# A minibinder against a cyclic nucleotide-binding domain protein

The target is a cyclic nucleotide-binding domain-containing protein from unclassified Betaproteobacteria, and the sequence shown may be one domain of it.

Target sequence: MLAALAKGLGPTNSARYEKGKTIMTEGQAGAMMYVVLEGRVAVSIQGKVVERVGPGGVLGEMALIDQSPRAATALAETDSVLLTLNRGVFLQLVKTQPEFGVALLAATAERVRFMASR

Starting binder, 78 residues: SHATIFAYMEEFDRGKEVVFRELDEYERELEEEEEEYEDDEEEGEEIERALRLIRRMRRNVKIIDREFRKSQREVLNQ

Predicted structure:
Amino acid sequence: MLAALAKGLGPTNSARYEKGKTIMTEGQAGAMMYVVLEGRVAVSIQGKVVERVGPGGVLGEMALIDQSPRAATALAETDSVLLTLNRGVFLQLVKTQPEFGVALLAATAERVRFMASR
Amino acid sequence: SHATIFAYMEEFDRGKEVVFRELDEYERELEEEEEEYEDDEEEGEEIERALRLIRRMRRNVKIIDREFRKSQREVLNQ
């Protein structure tokens, strides 16, 4: 859902990350969020993996939304392709694609359940 | 149309309620663990980090909600 909606606004903003590459680092400033198109990304806090994100999932949205430092480190566990969105594109999606906002909330709820089940 | 906009707003509100409910449940679980394992320094630090993340997630949802409603209100005023 999220990946399909985001691609409608500018799918040329994808980037490839080889296995082992760091996408974002806990504590650094972050101006982008990402949607996983292919592969799997491990998300960690203080060295402990708290989430694994596959195709259709999002990461980095919290720093983009509240404009605060990255809450976690994201590392490509496999060769991965991610769509990147800046804050302007994100807000435009929320405004013009109401389904995007609904899908983001659903993905957030799933993330919380995953975190709680660990 | 205005009817379509209100339908999206209702669906968004339901999603928001689900997220807050899940966050509230997880927070309660962590608070119970904190009381049960208060002598475990490593467990306590992990719980504190998780609680901070929950607070940040709540703030993020409120920001999304504000932007969503602001944008829909602008459409309604046209």

The site on the target takes in a largely nonpolar helical surface from R87 to A116, a helix and loop from M62 to A71, and a strand edge from I45 to K48. The binder meets it with two helices.

Structures and outcomes alike come from computational prediction, and none is measured. Each mutant is compared with the parent sequence, meaning the best design so far. Swaps always name binder residues.

## Helix 1 and the target's C-terminal helix

F12Y adds a hydroxyl to a ring that rests on target G101, V102 and L105. The binder with F12Y is predicted to bind less avidly than the parent sequence. The tyrosine keeps G101 and L105 but loses V102, and binder N60 loses its hydrogen bond to target D66. A polar tip probably sits poorly on this nonpolar patch.

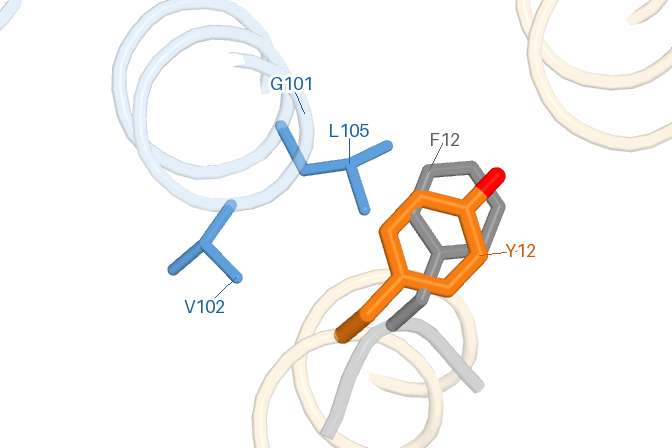
F12Y beside target G101, V102 and L105, with the old side chain gray, the new one orange and target residues blue. In every panel, a dashed line is a polar contact in that particular model; the text counts only contacts that most of the models share.

Y26L replaces a tyrosine lying against target M115 and A116. With Y26L in place, the binder is expected to underperform the parent sequence by a wide margin. It cannot be placed reliably on the target, so the new contacts are unknown. Leucine may lack the reach and flat face needed to cover this end of the site.

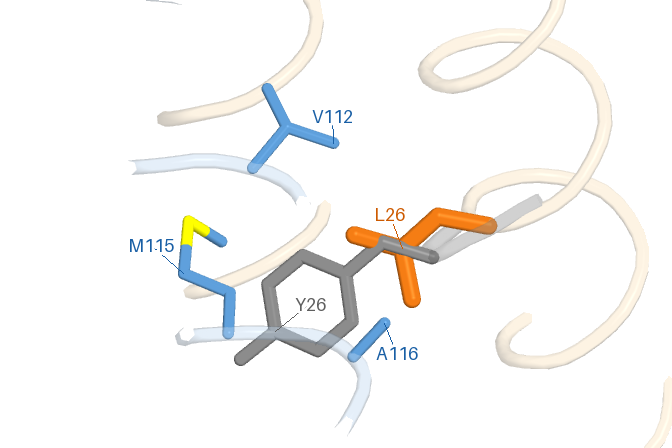
Y26L with target V112, M115 and A116.

E11F puts an aromatic ring in place of a glutamate that touches target V102. The mutant's predicted affinity drops sharply, and no dependable binding mode emerges. Although valine looks like a natural partner for phenylalanine, the ring may be too bulky here, or the position may need a polar end facing water.

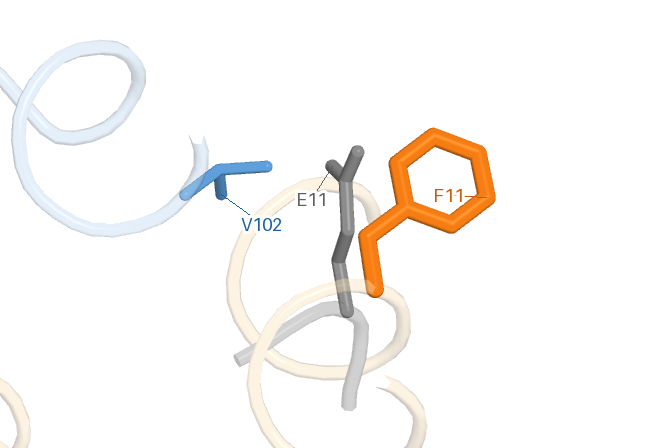
E11F next to target V102.

F12M+E22K+L53V alters both helices. Binder F12 sits on target G101, V102 and L105; binder E22 touches target V112 and forms a salt bridge with R113; binder L53 meets target M62 and M115. In this mutant, the modelled interaction is strongly disfavoured and its geometry is uncertain. Repulsion between the new lysine and target R113 is plausible, but cannot be separated from changed packing at the other swaps.

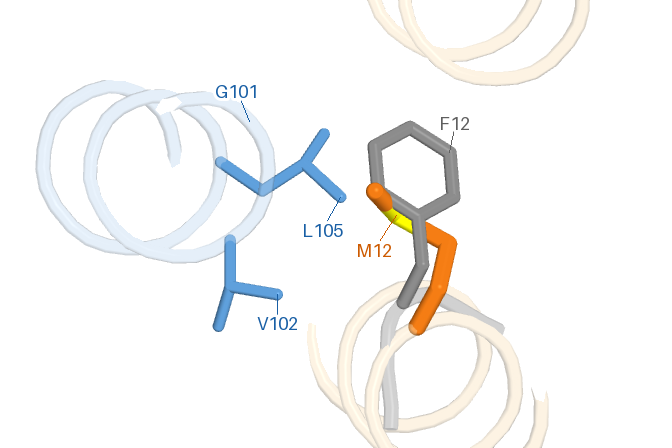
The F12M swap with target G101, V102 and L105.

## Helix 2 and the region around target D66

N60T shortens an asparagine that contacts target M62 and I65 and hydrogen-bonds to D66. The binder with N60T is expected to bind about as avidly as the parent sequence, and the swap is not kept. Threonine retains both packing partners without the hydrogen bond, which suggests that this bond is dispensable.

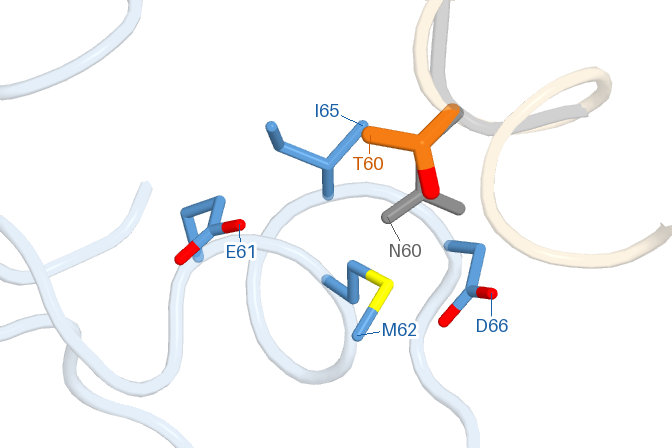
N60T among target E61, M62, I65 and D66.

R56N removes an arginine that leans on target M62, forms a salt bridge with D66 and hydrogen-bonds to the target backbone at S68 and P69. With R56N in place, the binder falls far short of the parent sequence in the prediction. No trustworthy arrangement results, but a short, neutral asparagine presumably cannot engage both the acid and the loop.

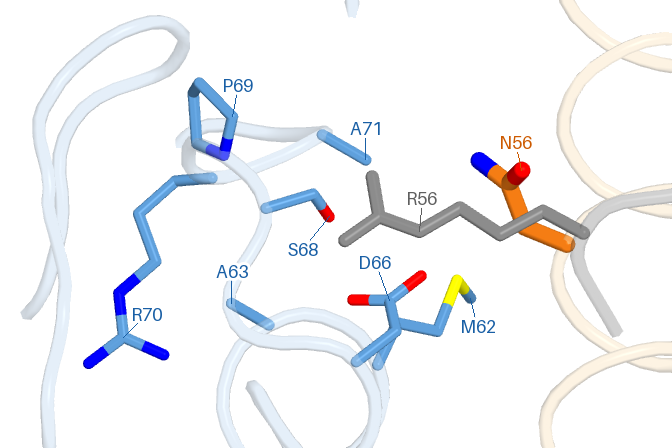
R56N facing target M62, D66, S68 and P69.

Y26H+R56L+S71D replaces the same arginine, along with the tyrosine on target M115 and A116 and a serine touching target K95. Computed affinity decreases greatly, and the binder's placement is unresolved. Leucine cannot make the arginine's polar bonds, though the smaller ring or the added acid could also contribute.

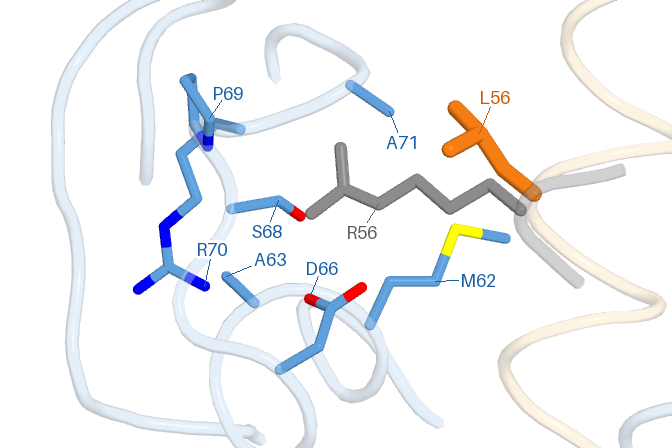
The R56L swap near target M62, D66, S68 and P69.

R56Y puts a tyrosine where the arginine spans target M62, D66 and the loop. Interaction with the target is predicted to be disfavoured. The ring still touches M62 and hydrogen-bonds to the backbone of target A63. Binder Y26 gains a bond to the target M115 backbone, and binder E67 a salt bridge with target R87, while binder L53 leaves M62 and binder N60 loses its bond to D66. The new contacts apparently do not make up for the arginine's charge pairing and loop bonds.

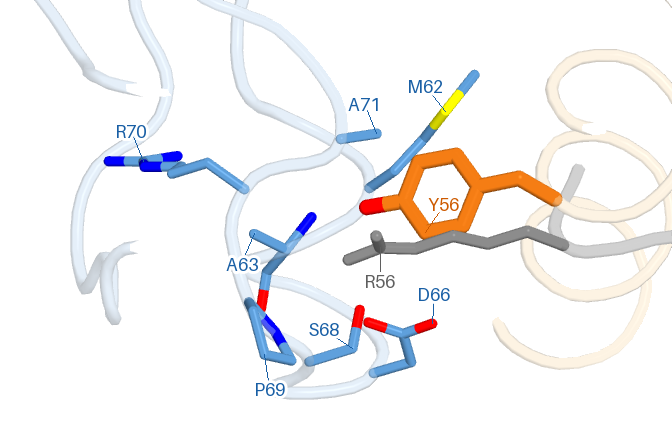
R56Y with target M62, A63, D66, S68 and P69.

## The two ends of helix 2

E74K reverses the charge of a glutamate that forms a salt bridge with target K95. The binder with E74K is predicted to bind less avidly than the parent sequence. The complex is too uncertain to show new contacts, but the likely cost is an attraction exchanged for repulsion between lysines.

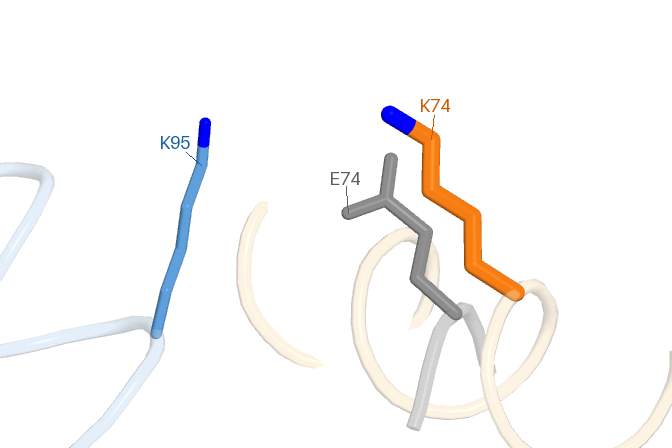
E74K opposite target K95.

At the other end of the helix, R49I replaces an arginine resting on target Q46. With R49I in place, the binder is predicted to outperform the parent sequence. Isoleucine contacts target I45 as well as Q46, and binder R56 now touches target A71. A branched nonpolar side chain probably suits the strand's isoleucine better than a charged one does. R49I joins the parent sequence.

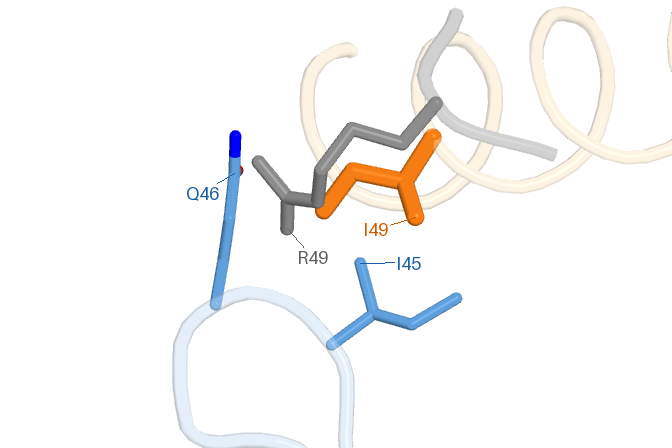
R49I beside target I45 and Q46.

E45K reverses a charge at a position with no lasting target contact. The mutant's predicted affinity is essentially maintained, and the parent sequence stays as it is. The lysine finds no regular partner either, consistent with a side chain that points into solvent.

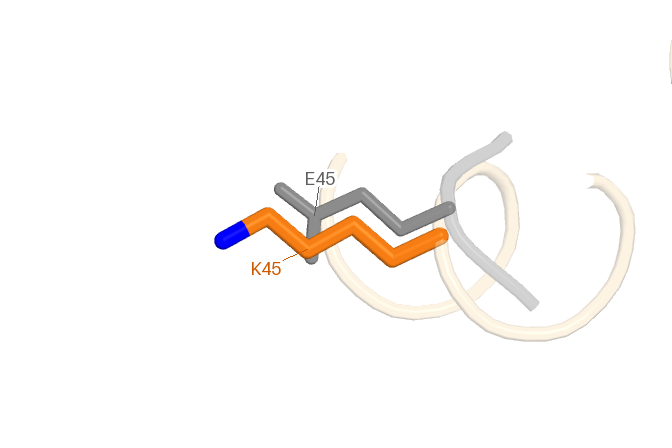
E45K, with no target residue near enough to draw.

F68Y adds a hydroxyl to the ring lying on target P98. The modelled interaction is about unchanged, so the swap is not adopted. Tyrosine touches target V94, P98 and G101 and hydrogen-bonds to the P98 backbone, while binder R59 gains a salt bridge with target D66. These extra contacts bring no clear benefit, perhaps because stripping water from the hydroxyl offsets them.

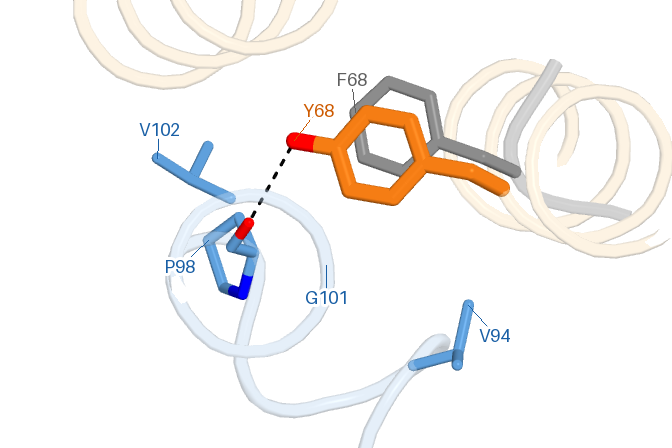
F68Y with target V94, P98, G101 and V102.

## The centre and margins of the interface

E46R+R56K+S71Y ranges along helix 2. Binder E46 pairs with target K48; binder R56 engages target M62, D66, P69 and A71; binder S71 touches target K95. This mutant is expected to bind far less avidly than the parent sequence, and it settles into no reliable position. The new arginine may repel K48, lysine may not reproduce the hydrogen bonds of R56, and tyrosine may crowd K95. No single swap can be blamed.

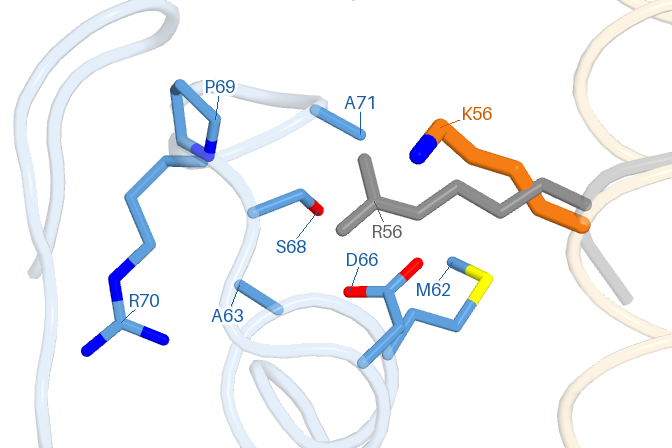
The R56K swap near target M62, D66, P69 and A71.

In V18A+V19E+I49V, the original binder V18 only grazes target A109 and R113, binder V19 sits on target L105, T108 and A109, and binder I49 meets target I45 and Q46. With these swaps, the binder is predicted to underperform the parent sequence severely. The alanine makes no lasting contact, the glutamate loses L105 but hydrogen-bonds to T108, and the new valine keeps only I45. Binder E22 also slips off target V112. Burying an acid on a mostly nonpolar surface is a plausible penalty, though it is not tested apart from the two shortened side chains.

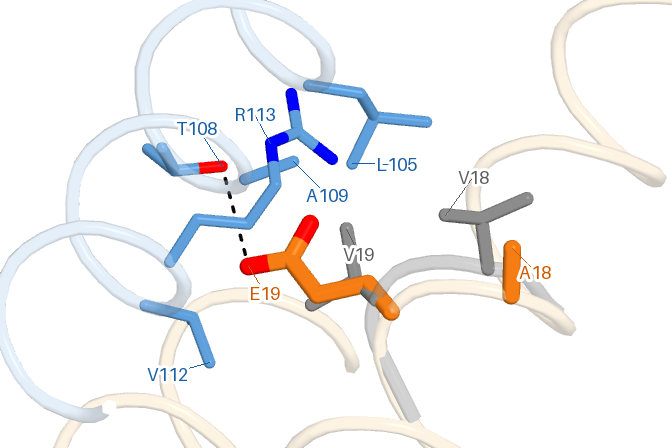
V19E and V18A against target L105, T108, A109, V112 and R113.

S71A removes the hydroxyl from the serine next to target K95. The mutant's computed affinity increases. Alanine keeps that contact, binder F68 reaches target V94, binder Q72 hydrogen-bonds to the V94 backbone, and binder R59 forms a salt bridge with target D66. Alanine favours helices more than serine does and may help this end seat closely. S71A is carried forward with R49I.

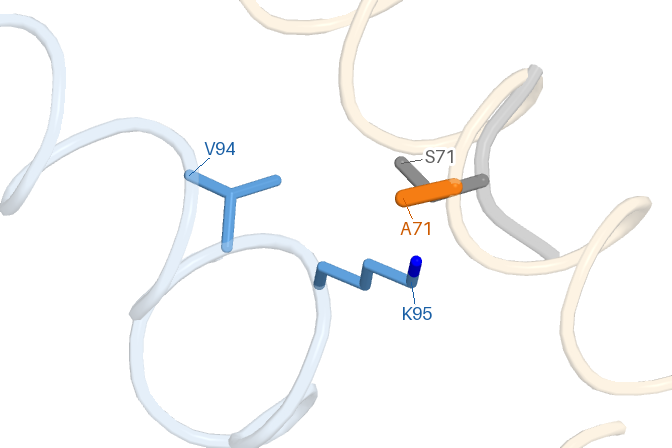
S71A beside target V94 and K95.

E45K+N60V+I64F changes a glutamate with no regular partner, an asparagine that touches target M62, I65 and D66 and hydrogen-bonds to the last, and an isoleucine on target I65 and L104. In this mutant, interaction with the target is predicted to be favoured, and all three swaps enter the parent sequence. The lysine stays free, and the valine keeps the packing without the hydrogen bond. The phenylalanine holds I65 and L104 and extends to target F90, V94, G101 and L105.

Elsewhere, binder E67 pairs with target R87, and binder Q72 reaches target P98 and the K95 backbone. Binder R56 and M57 lose contact with target M62 and R111, respectively. Fuller nonpolar packing is a reasonable explanation, since E45K alone is neutral in an earlier parent sequence, but neither N60V nor I64F is tested singly.

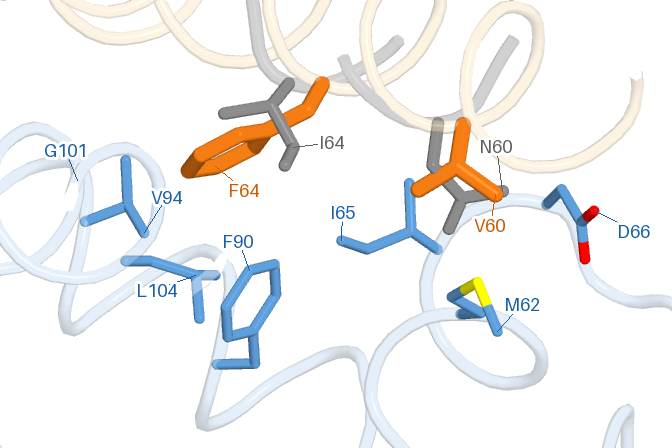
I64F and N60V among target M62, I65, D66, F90, V94, G101 and L104.

E46L replaces the glutamate that forms a salt bridge with target K48. The binder with E46L is predicted to bind about as avidly as the parent sequence, which is retained. Leucine lies against K48, and contact with the lysine's hydrocarbon stem may compensate for the lost charge pair.

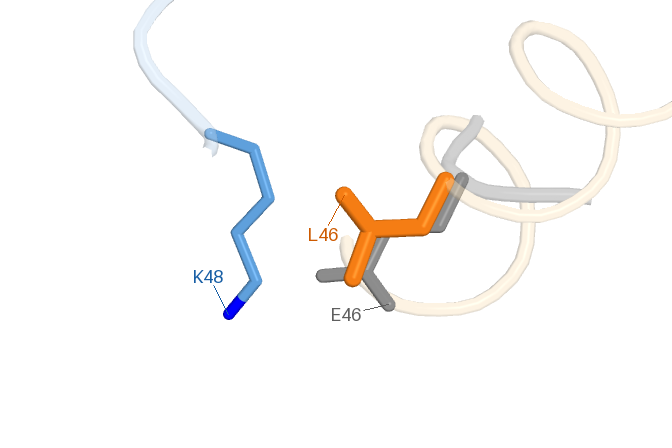
E46L next to target K48.

## The whole interface

The best design overall carries E45K+R49I+N60V+I64F+S71A. It is predicted to bind far better than the starting binder, and its interface is modelled with confidence.

Final sequence: SHATIFAYMEEFDRGKEVVFRELDEYERELEEEEEEYEDDEEEGKEIEIALRLIRRMRRVVKIFDREFRKAQREVLNQ

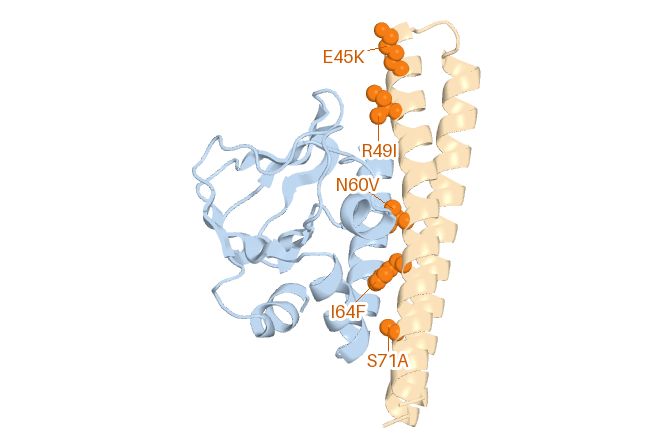
The final complex, with the target pale blue, the binder pale orange and side chains that differ from the start as orange spheres.

The predictions favour a nonpolar core with well-matched charges around it. On binder helix 1, that means F12 and V19 along target G101 to A109, and Y26 over target M115 and A116. On binder helix 2, they favour isoleucine at 49 by the strand edge, a small alanine at 71, and V60 together with F64, whose ring lies among target I65, F90, V94 and L104.

The main polar anchor appears to be binder R56, which holds target D66 and the adjoining loop; every mutant lacking it fares worse. Binder E74 is best left acidic opposite target K95, and the same may hold for binder E22 opposite target R113. Binder positions 45, 46, 60 and 68 each tolerate at least one alternative.

On the binder, the predictions argue against tyrosine at 12, phenylalanine at 11, leucine at 26, positive charges facing the target's basic residues and, less certainly, an acid at 19.